The target is thioredoxin from Hoyosellaceae.

Target sequence: MPAIAQVGNSDFWTKVRDSEAAAIVEFWGPWCGLCRAFTPTLEQFAEDNASQLHVFGVHVGNEPDIAAEYGVTSTPTTLVFHQGKVVRTMKGVRSRAELDAELAEFL

Starting nanobody, numbered sequentially along the chain: QVQLVESGGGLVRTGGSLRLSCAASGSGADINGAKWYRQAPGLQREWIATIYDDGLVEYASSVEGRFTGSRENEETVYLYLNNLEPEDTAVYYCEVVIKKGFKKYWGQGTQVTVSS

The two are predicted to dock like this:
Amino acid sequence: MPAIAQVGNSDFWTKVRDSEAAAIVEFWGPWCGLCRAFTPTLEQFAEDNASQLHVFGVHVGNEPDIAAEYGVTSTPTTLVFHQGKVVRTMKGVRSRAELDAELAEFL
Amino acid sequence: QVQLVESGGGLVRTGGSLRLSCAASGSGADINGAKWYRQAPGLQREWIATIYDDGLVEYASSVEGRFTGSRENEETVYLYLNNLEPEDTAVYYCEVVIKKGFKKYWGQGTQVTVSS
């Protein structure tokens, strides 16, 4: 059960693409064992950095069109949006240290 | 283009066992994960197990310890039903999400009937 705010067709544009701060988006699914391992780390990262950036989730089974639009074919895949564009792609699991390093410029 | 077939149901006495299978067929039928549900007459459909893509299985409390889910291969999952009770009588369904495009599919259901 993710604590990360979920976005879909009704609010993806406004919450993610229009965001002034970087928006970190985890594409995930309930069948995904790697997501169960990664999501707690991402939740902690989100809590620690809530004043600098936004973190959202996209359930790919419910939002296959969003996944298709951004070429997401595996889970977890984490995209970083800044100023309406994907500026980072992270496929697979990341440790907390890896998240901090990869996203340092947005912190 | 993708079809799901549940099978393995039948009539069994209290304390008996059955193995249900859920098999995907068709182009691009590889399964990311699966969920098992059941629906007894007059009741709402009840989630009973989730089989993850890595083989981990989570269960509803009503069946934990008696039912075992497993992944046979990329197209097939099983649900082993042990120590069956009359309250387990239901149509059992699987829902899968295939790897290609994350599309969801449901099977037609397989009837399990547990007699006293």
């Amino acid at each position: 059960m993710p604590a990360i705010a979920q976005v879909g067709n009704s609010d993806f544009w406004t919450k993610v693409r229009d965001s002034e701060a970087a928006a970190i988006v985890e594409f995930w699914g309930p069948w995904c064992g790697l997501c169960r391992a990664f999501t707690p780390t991402l939740e902690q990262f989100a809590e620690d950095n809530a004043s600098q950036l936004h973190v959202f989730g996209v359930h790919v089974g419910n939002e296959p069109d969003i996944a298709a639009e951004y070429g997401v074919t595996s889970t977890p895949t984490t995209l970083v949006f800044h100023q309406g564009k994907v500026v980072r792609t992270m496929k697979g699991v990341r440790s907390r240290a890896e998240l901090d390093a990869e996203l340092a410029e947005f912190l | 283009q993708v079809q799901l077939v549940e099978s393995g149901g039948g009539l069994v006495r209290t304390g008996g066992s059955l193995r249900l299978s859920c098999a995907a067929s068709g182009s691009g039928a590889d399964i990311n994960g699966a969920k098992w549900y059941r629906q007894a007459p007059g009741l709402q459909r009840e989630w009973i197990a989730t089989i993850y893509d890595d083989g981990l299985v989570e269960y509803a409390s009503s069946v934990e310890g008696r039912f075992t889910g497993s992944r046979e291969n990329e197209e097939t999952v099983y649900l082993y039903l042990n120590n069956l009770e009359p309250e387990d009588t239901a149509v059992y369904y699987c829902e899968v999400v295939i790897k290609k495009g994350f599309k969801k599919y449901w099977g037609q259901g397989t009837q399990v009937t547990v007699s006293s």

All structures and binding outcomes here come from computation, and none has been measured.

If the binder's Glu58, in CDR2, is changed to Lys, it is predicted to bind about as well as before. The charge reverses, but neither version settles into a reliable pose on the target, so there are no contacts to compare. The starting design remains the current lead.

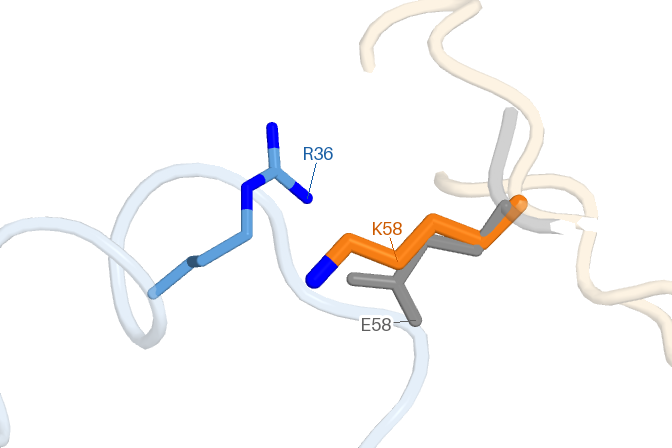
Glu58 to Lys near the target's Arg36, with the old side chain in gray, the new one in orange and target residues in blue. These views use one predicted model apiece and draw its polar contacts as dashes; a bond that most other predictions lack is treated as absent in the text.

With Tyr52 to Asp, also in CDR2, predicted affinity sinks below that of the current lead. A broad aromatic ring gives way to a short acid. The placement of the binder stays uncertain, so the loss cannot be traced to a contact.

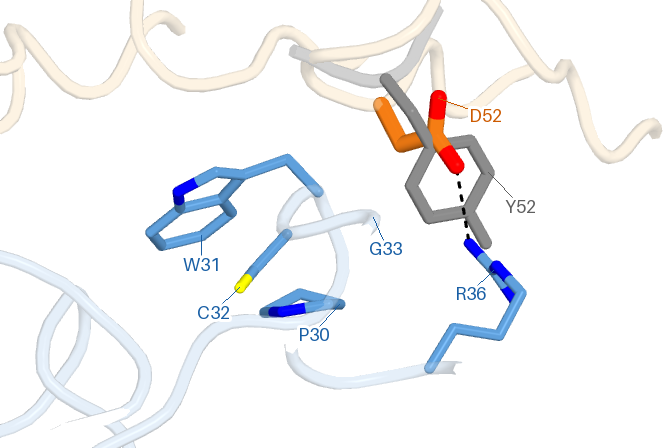
Tyr52 to Asp, with the target's Pro30 to Gly33 and Arg36.

Next door, Asp53 to His gives a mutant that is expected to bind more loosely. The edit replaces a negative charge with a larger, mostly neutral ring, and again no dependable pose explains the result.

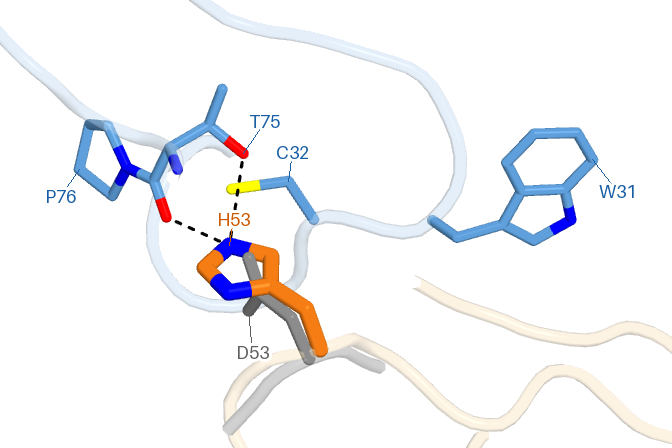
Asp53 to His, with the old binder laid onto the new pose beside the target's Trp31, Cys32, Thr75 and Pro76.

As for Gly33 to Ser in CDR1 together with Tyr52 to Lys, the binder ends up binding worse in the prediction. One edit restricts the backbone and the other trades a ring for a flexible positive chain. With no clear pose, neither can be singled out.

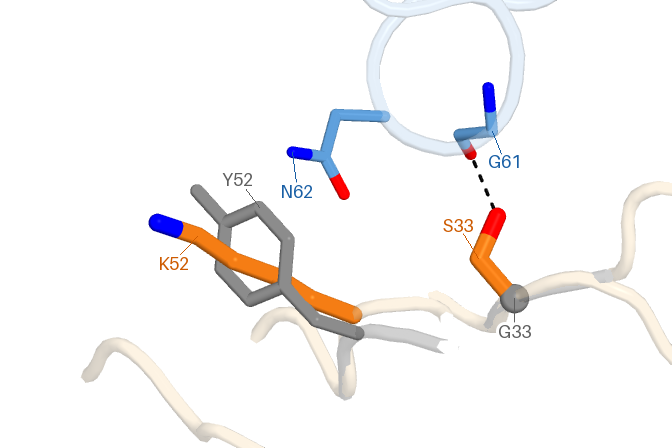
Gly33 to Ser and Tyr52 to Lys, with the old binder laid onto the new pose near the target's Gly61 and Asn62.

If Lys35 to Val in CDR1 is combined with Thr50 to Tyr in CDR2, the binder is expected to bind about equally well. Removing a charge and adding a ring leaves its position unresolved, and the current lead stays.

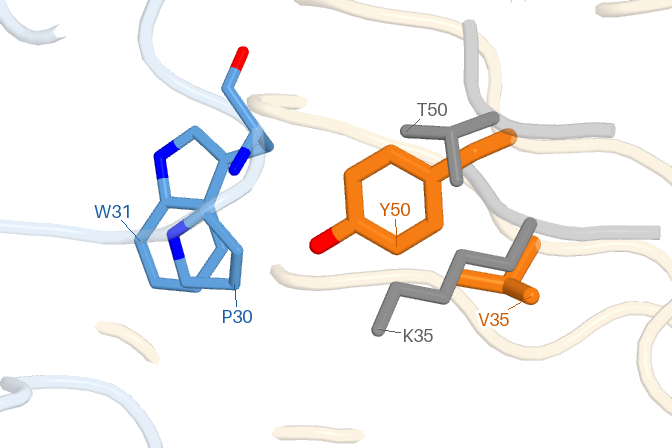
Lys35 to Val and Thr50 to Tyr, with the target's Pro30 and Trp31.

The Asp53 to Gln mutant's computed affinity falls below the current lead's. Gln is still polar, but longer and uncharged. Since His also fares worse, the short acid may matter here, though there is no trustworthy pose to show why.

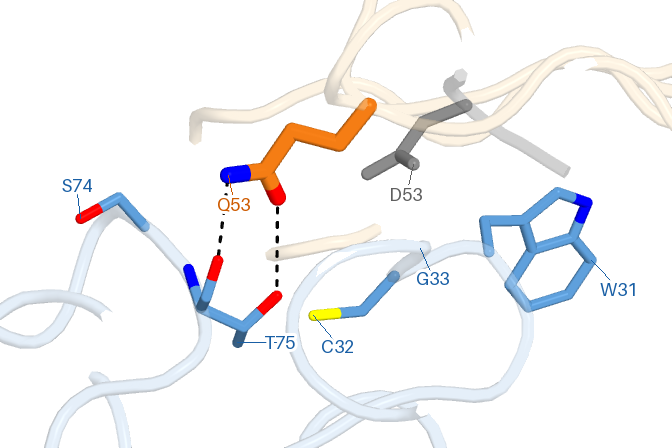
Asp53 to Gln, with the target's Trp31 to Gly33, Ser74 and Thr75.

Pairing Asp53 to Leu with Leu56 to Pro, both in CDR2, is modelled to loosen binding. The pose is still undefined. The result fits the earlier losses at position 53, but proline constrains the backbone and could be costly in its own right.

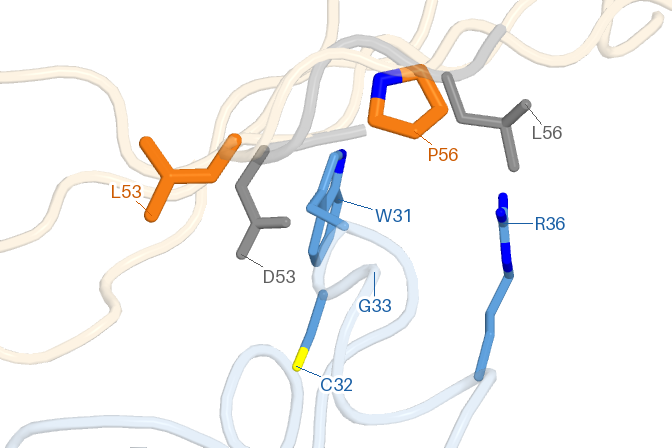
Asp53 to Leu and Leu56 to Pro, with the target's Trp31 to Gly33 and Arg36.

Turning to CDR3, Phe102 to Glu leaves the binder with weaker predicted binding. An exposed aromatic ring can contribute by shedding water against a partner, whereas an acid is expensive to bury. That is only a possible reason, as neither design docks convincingly.

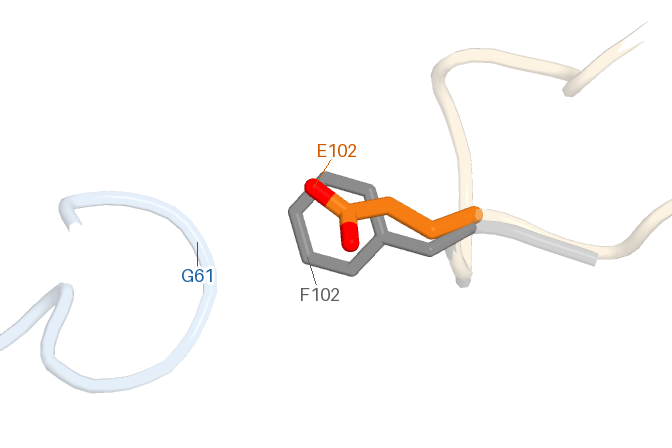
Phe102 to Glu, with the old binder laid onto the new pose near the target's Gly61.

If Asn32 in CDR1 is changed to Leu, the binder is predicted to bind better, and a credible pose emerges. Leu32 rests against the target's Trp31, a loop residue with a large indole ring. A hydrocarbon side chain plausibly suits that ring better than a polar amide does. In this pose the binder's Phe102 also touches Trp31, along with the target's Val60, Ala67, Val72 and Thr73. This mutant becomes the current lead.

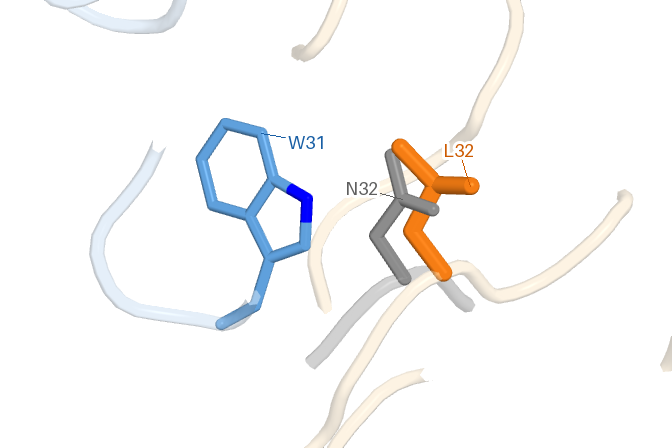
Asn32 to Leu, with the target's Trp31.

The affinity of the Lys35 to Leu mutant is computed to stay level with the current lead. Lys35 has no consistent contact with the target, while Leu35 reaches the target's Pro30. However, the binder's Phe102 loses its contact with Trp31, so the two changes may cancel. The edit is not kept at this point.

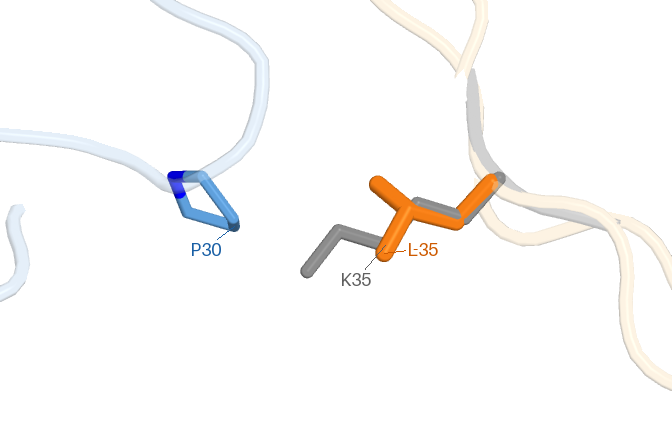
Lys35 to Leu, with the old binder laid onto the new pose beside the target's Pro30.

With Asp54 to Gly in CDR2 and Phe102 to Thr in CDR3, the binder is expected to bind far more loosely, and it no longer has a reliable pose. Asp54 only grazes the target's Gly33 in the current lead, whereas Phe102 covers a broad, largely hydrophobic patch. Losing that ring is the likelier cause, in keeping with the Glu mutant, but the two edits are not separated.

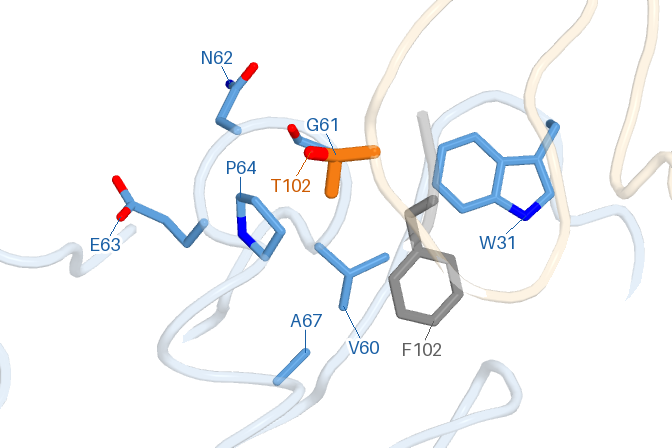
Phe102 to Thr, with the mutant laid onto the earlier pose among the target's Trp31, Val60 to Pro64 and Ala67.

As for Lys35 to Leu combined with Phe102 to Trp, predicted binding improves. Leu35 again meets the target's Pro30. Trp102 keeps the contacts with the target's Trp31, Val60 and Thr73, gives up Ala67, and adds Pro64, Ser74 and Thr75. It also forms a hydrogen bond to the backbone of Val72, which Phe, lacking a ring NH, cannot offer. Elsewhere, the binder's Tyr52 gains contact with the target's Cys32.

Because Leu35 alone makes little difference, the comparison points to Trp102, although it may depend on having Leu35 present. Both edits are carried into the current lead.

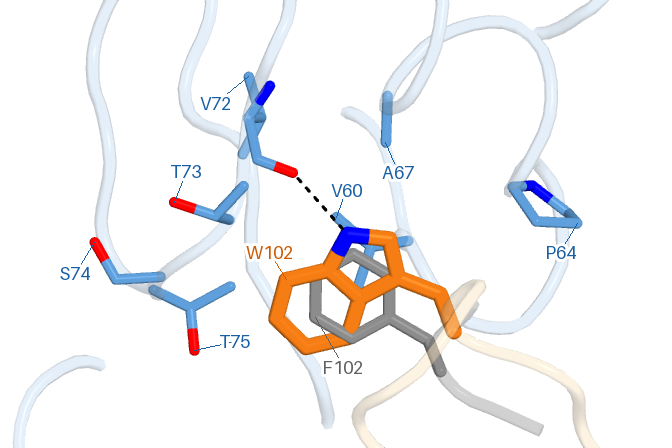
Phe102 to Trp, with the target's Val60, Pro64, Ala67 and Val72 to Thr75.

If Tyr52 is changed to Trp, the binder is predicted to bind much worse. Tyr52 lies against the target's Trp31, Cys32, Gly33 and Arg36, where a loop runs into a helix. With Trp there, the pose becomes unreliable. Since the smaller Asp also fares poorly, this site seems to need a ring of a particular size and shape.

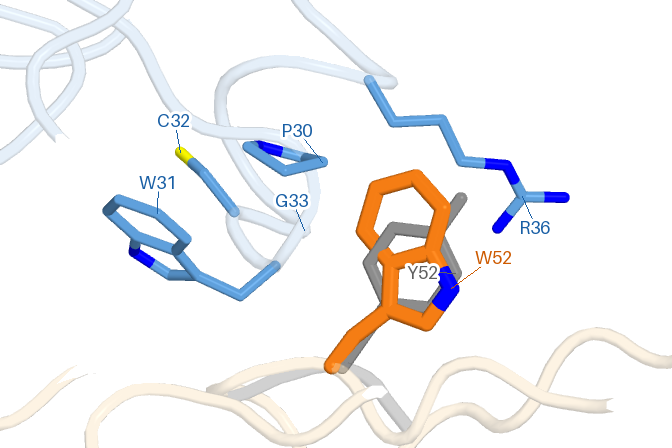
Tyr52 to Trp, with the target's Pro30 to Gly33 and Arg36.

For Gly33 to Trp in the binder's CDR1, modelled affinity drops below the current lead's. Glycine only brushes the target's Trp31, and the new ring packs against it. Yet Leu35 loses the target's Pro30, and Tyr52 loses the target's Cys32 and Gly33. The added bulk probably pushes neighboring side chains out of place.

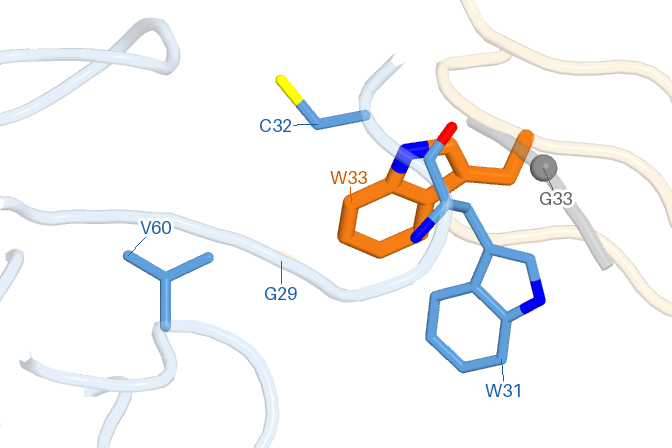
The binder's Gly33 to Trp, with the target's Gly29, Trp31, Cys32 and Val60.

Making Ala34 to Ser in CDR1 alongside Asp54 to Gly yields a mutant expected to bind more loosely. Position 34 just skims the target's Trp31 with either residue, and position 54 loses its faint touch on the target's Gly33. These small differences do not explain the decline, and it cannot be assigned to either edit.

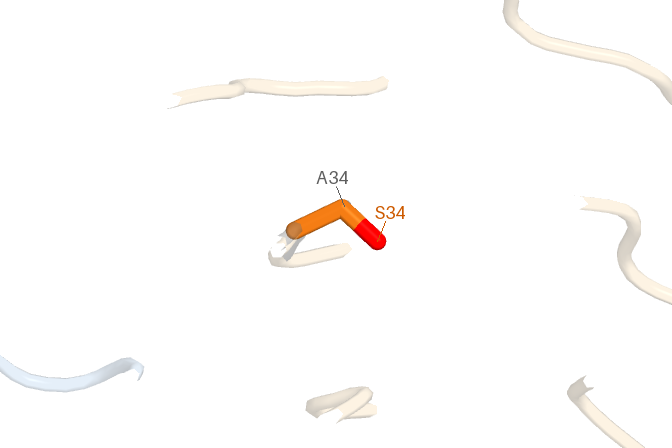
Ala34 to Ser, with no target residue close enough to be drawn.

In the case of Thr50 to Pro, the binder ends up with poorer computed binding. Thr50 makes only marginal contact with the target's Pro30 and Trp31, and proline makes none that persists. The effects spread further: Leu35 leaves Pro30, Tyr52 leaves the target's Cys32, and Trp102 loses its hydrogen bond to Val72. Proline lacks a backbone NH and may distort the structure supporting these residues.

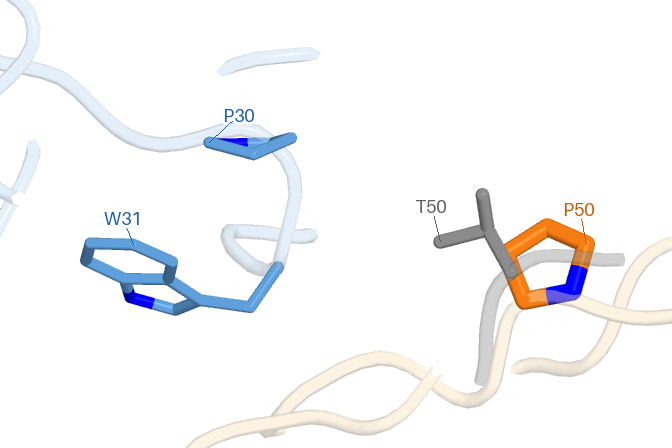
Thr50 to Pro, with the target's Pro30 and Trp31.

If Val97 in CDR3 is changed to Thr, the binder is predicted to bind better. Val97 already sits against the target's Trp31. Thr has nearly the same branched shape, with a hydroxyl replacing one methyl group, and it keeps that contact while adding a hydrogen bond to Trp31. Gaining a polar partner without extra bulk likely accounts for the improvement. This mutant becomes the current lead.

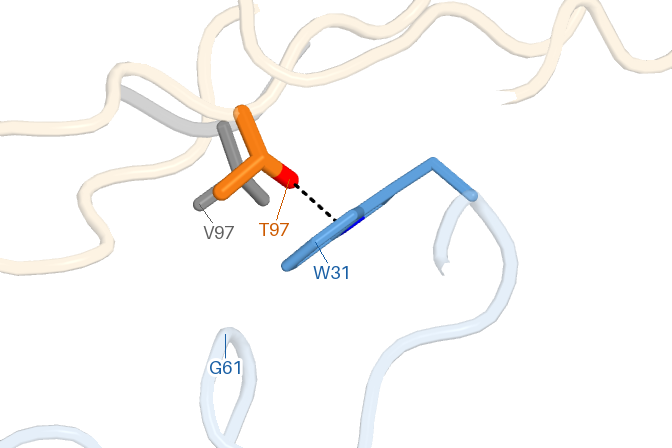
Val97 to Thr, with the target's Trp31 and Gly61.

When Tyr52 to Asp is tried on this background, predicted affinity falls below the current lead's. Asp52 still touches the target's Trp31 and forms a salt bridge with Arg36. The binder's Glu58 also packs against Arg36 and pairs with its charge, and Thr50 gains contact with Trp31. But the tyrosine's packing on the target's Cys32, Gly33 and Arg36 is gone, and Asp53 loses Cys32 too. The new charge pairs, probably exposed to water, apparently cannot replace the fit of the ring.

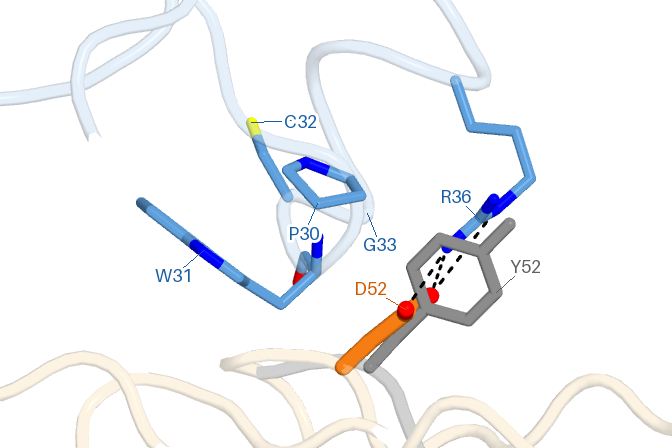
Tyr52 to Asp in the Thr97 design, with the target's Pro30 to Gly33 and Arg36.

The best design overall carries Asn32 to Leu, Lys35 to Leu, Val97 to Thr and Phe102 to Trp. It is predicted to bind far better than the starting nanobody, with moderate confidence in the modelled interface.

Its sequence is: QVQLVESGGGLVRTGGSLRLSCAASGSGADILGALWYRQAPGLQREWIATIYDDGLVEYASSVEGRFTGSRENEETVYLYLNNLEPEDTAVYYCEVTIKKGWKKYWGQGTQVTVSS

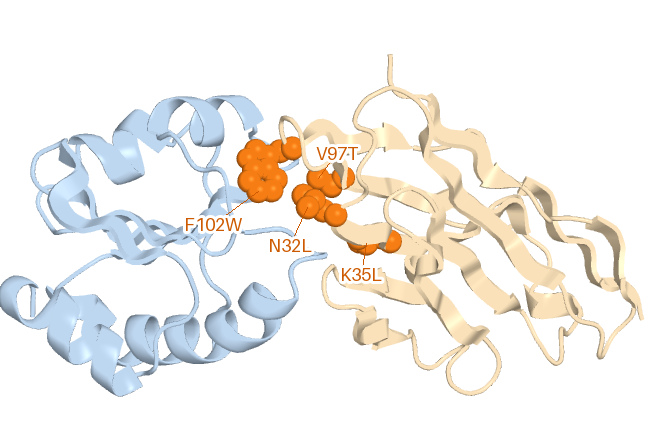
The whole final complex, with the target in pale blue, the binder in pale orange and the side chains that differ from the start as orange spheres.

The predictions favor a binder that surrounds the target's Trp31. Leu32 supplies a hydrophobic side chain there, and Thr97 a compact one that can also hydrogen bond. Leu35 covers the target's neighboring Pro30, though it brings no clear gain alone. Position 102 appears to want a large aromatic residue, with Trp the best of those tried: it spans the target's Trp31, Val60 and Thr73 to Thr75 and hydrogen bonds to the backbone of Val72.

In CDR2, the models favor keeping Tyr52 across the target's Trp31 to Gly33 and Arg36. They also favor Asp53, which packs against the target's Trp31 and Cys32, makes a backbone-to-backbone hydrogen bond with Trp31 and bonds to the backbone of the target's Gly33. At the edges, the binder's Leu56 leans on Arg36, while its Lys104 touches the target's Gly61 and hydrogen bonds to Asn62, though neither role is tested in isolation.

The predictions argue against Trp at binder positions 33 and 52, proline at 50, replacing Asp53, and small or charged residues in place of the rings at 52 and 102. They favor edits that preserve the existing packing and add to it, as Trp102 and Thr97 do with their hydrogen bonds.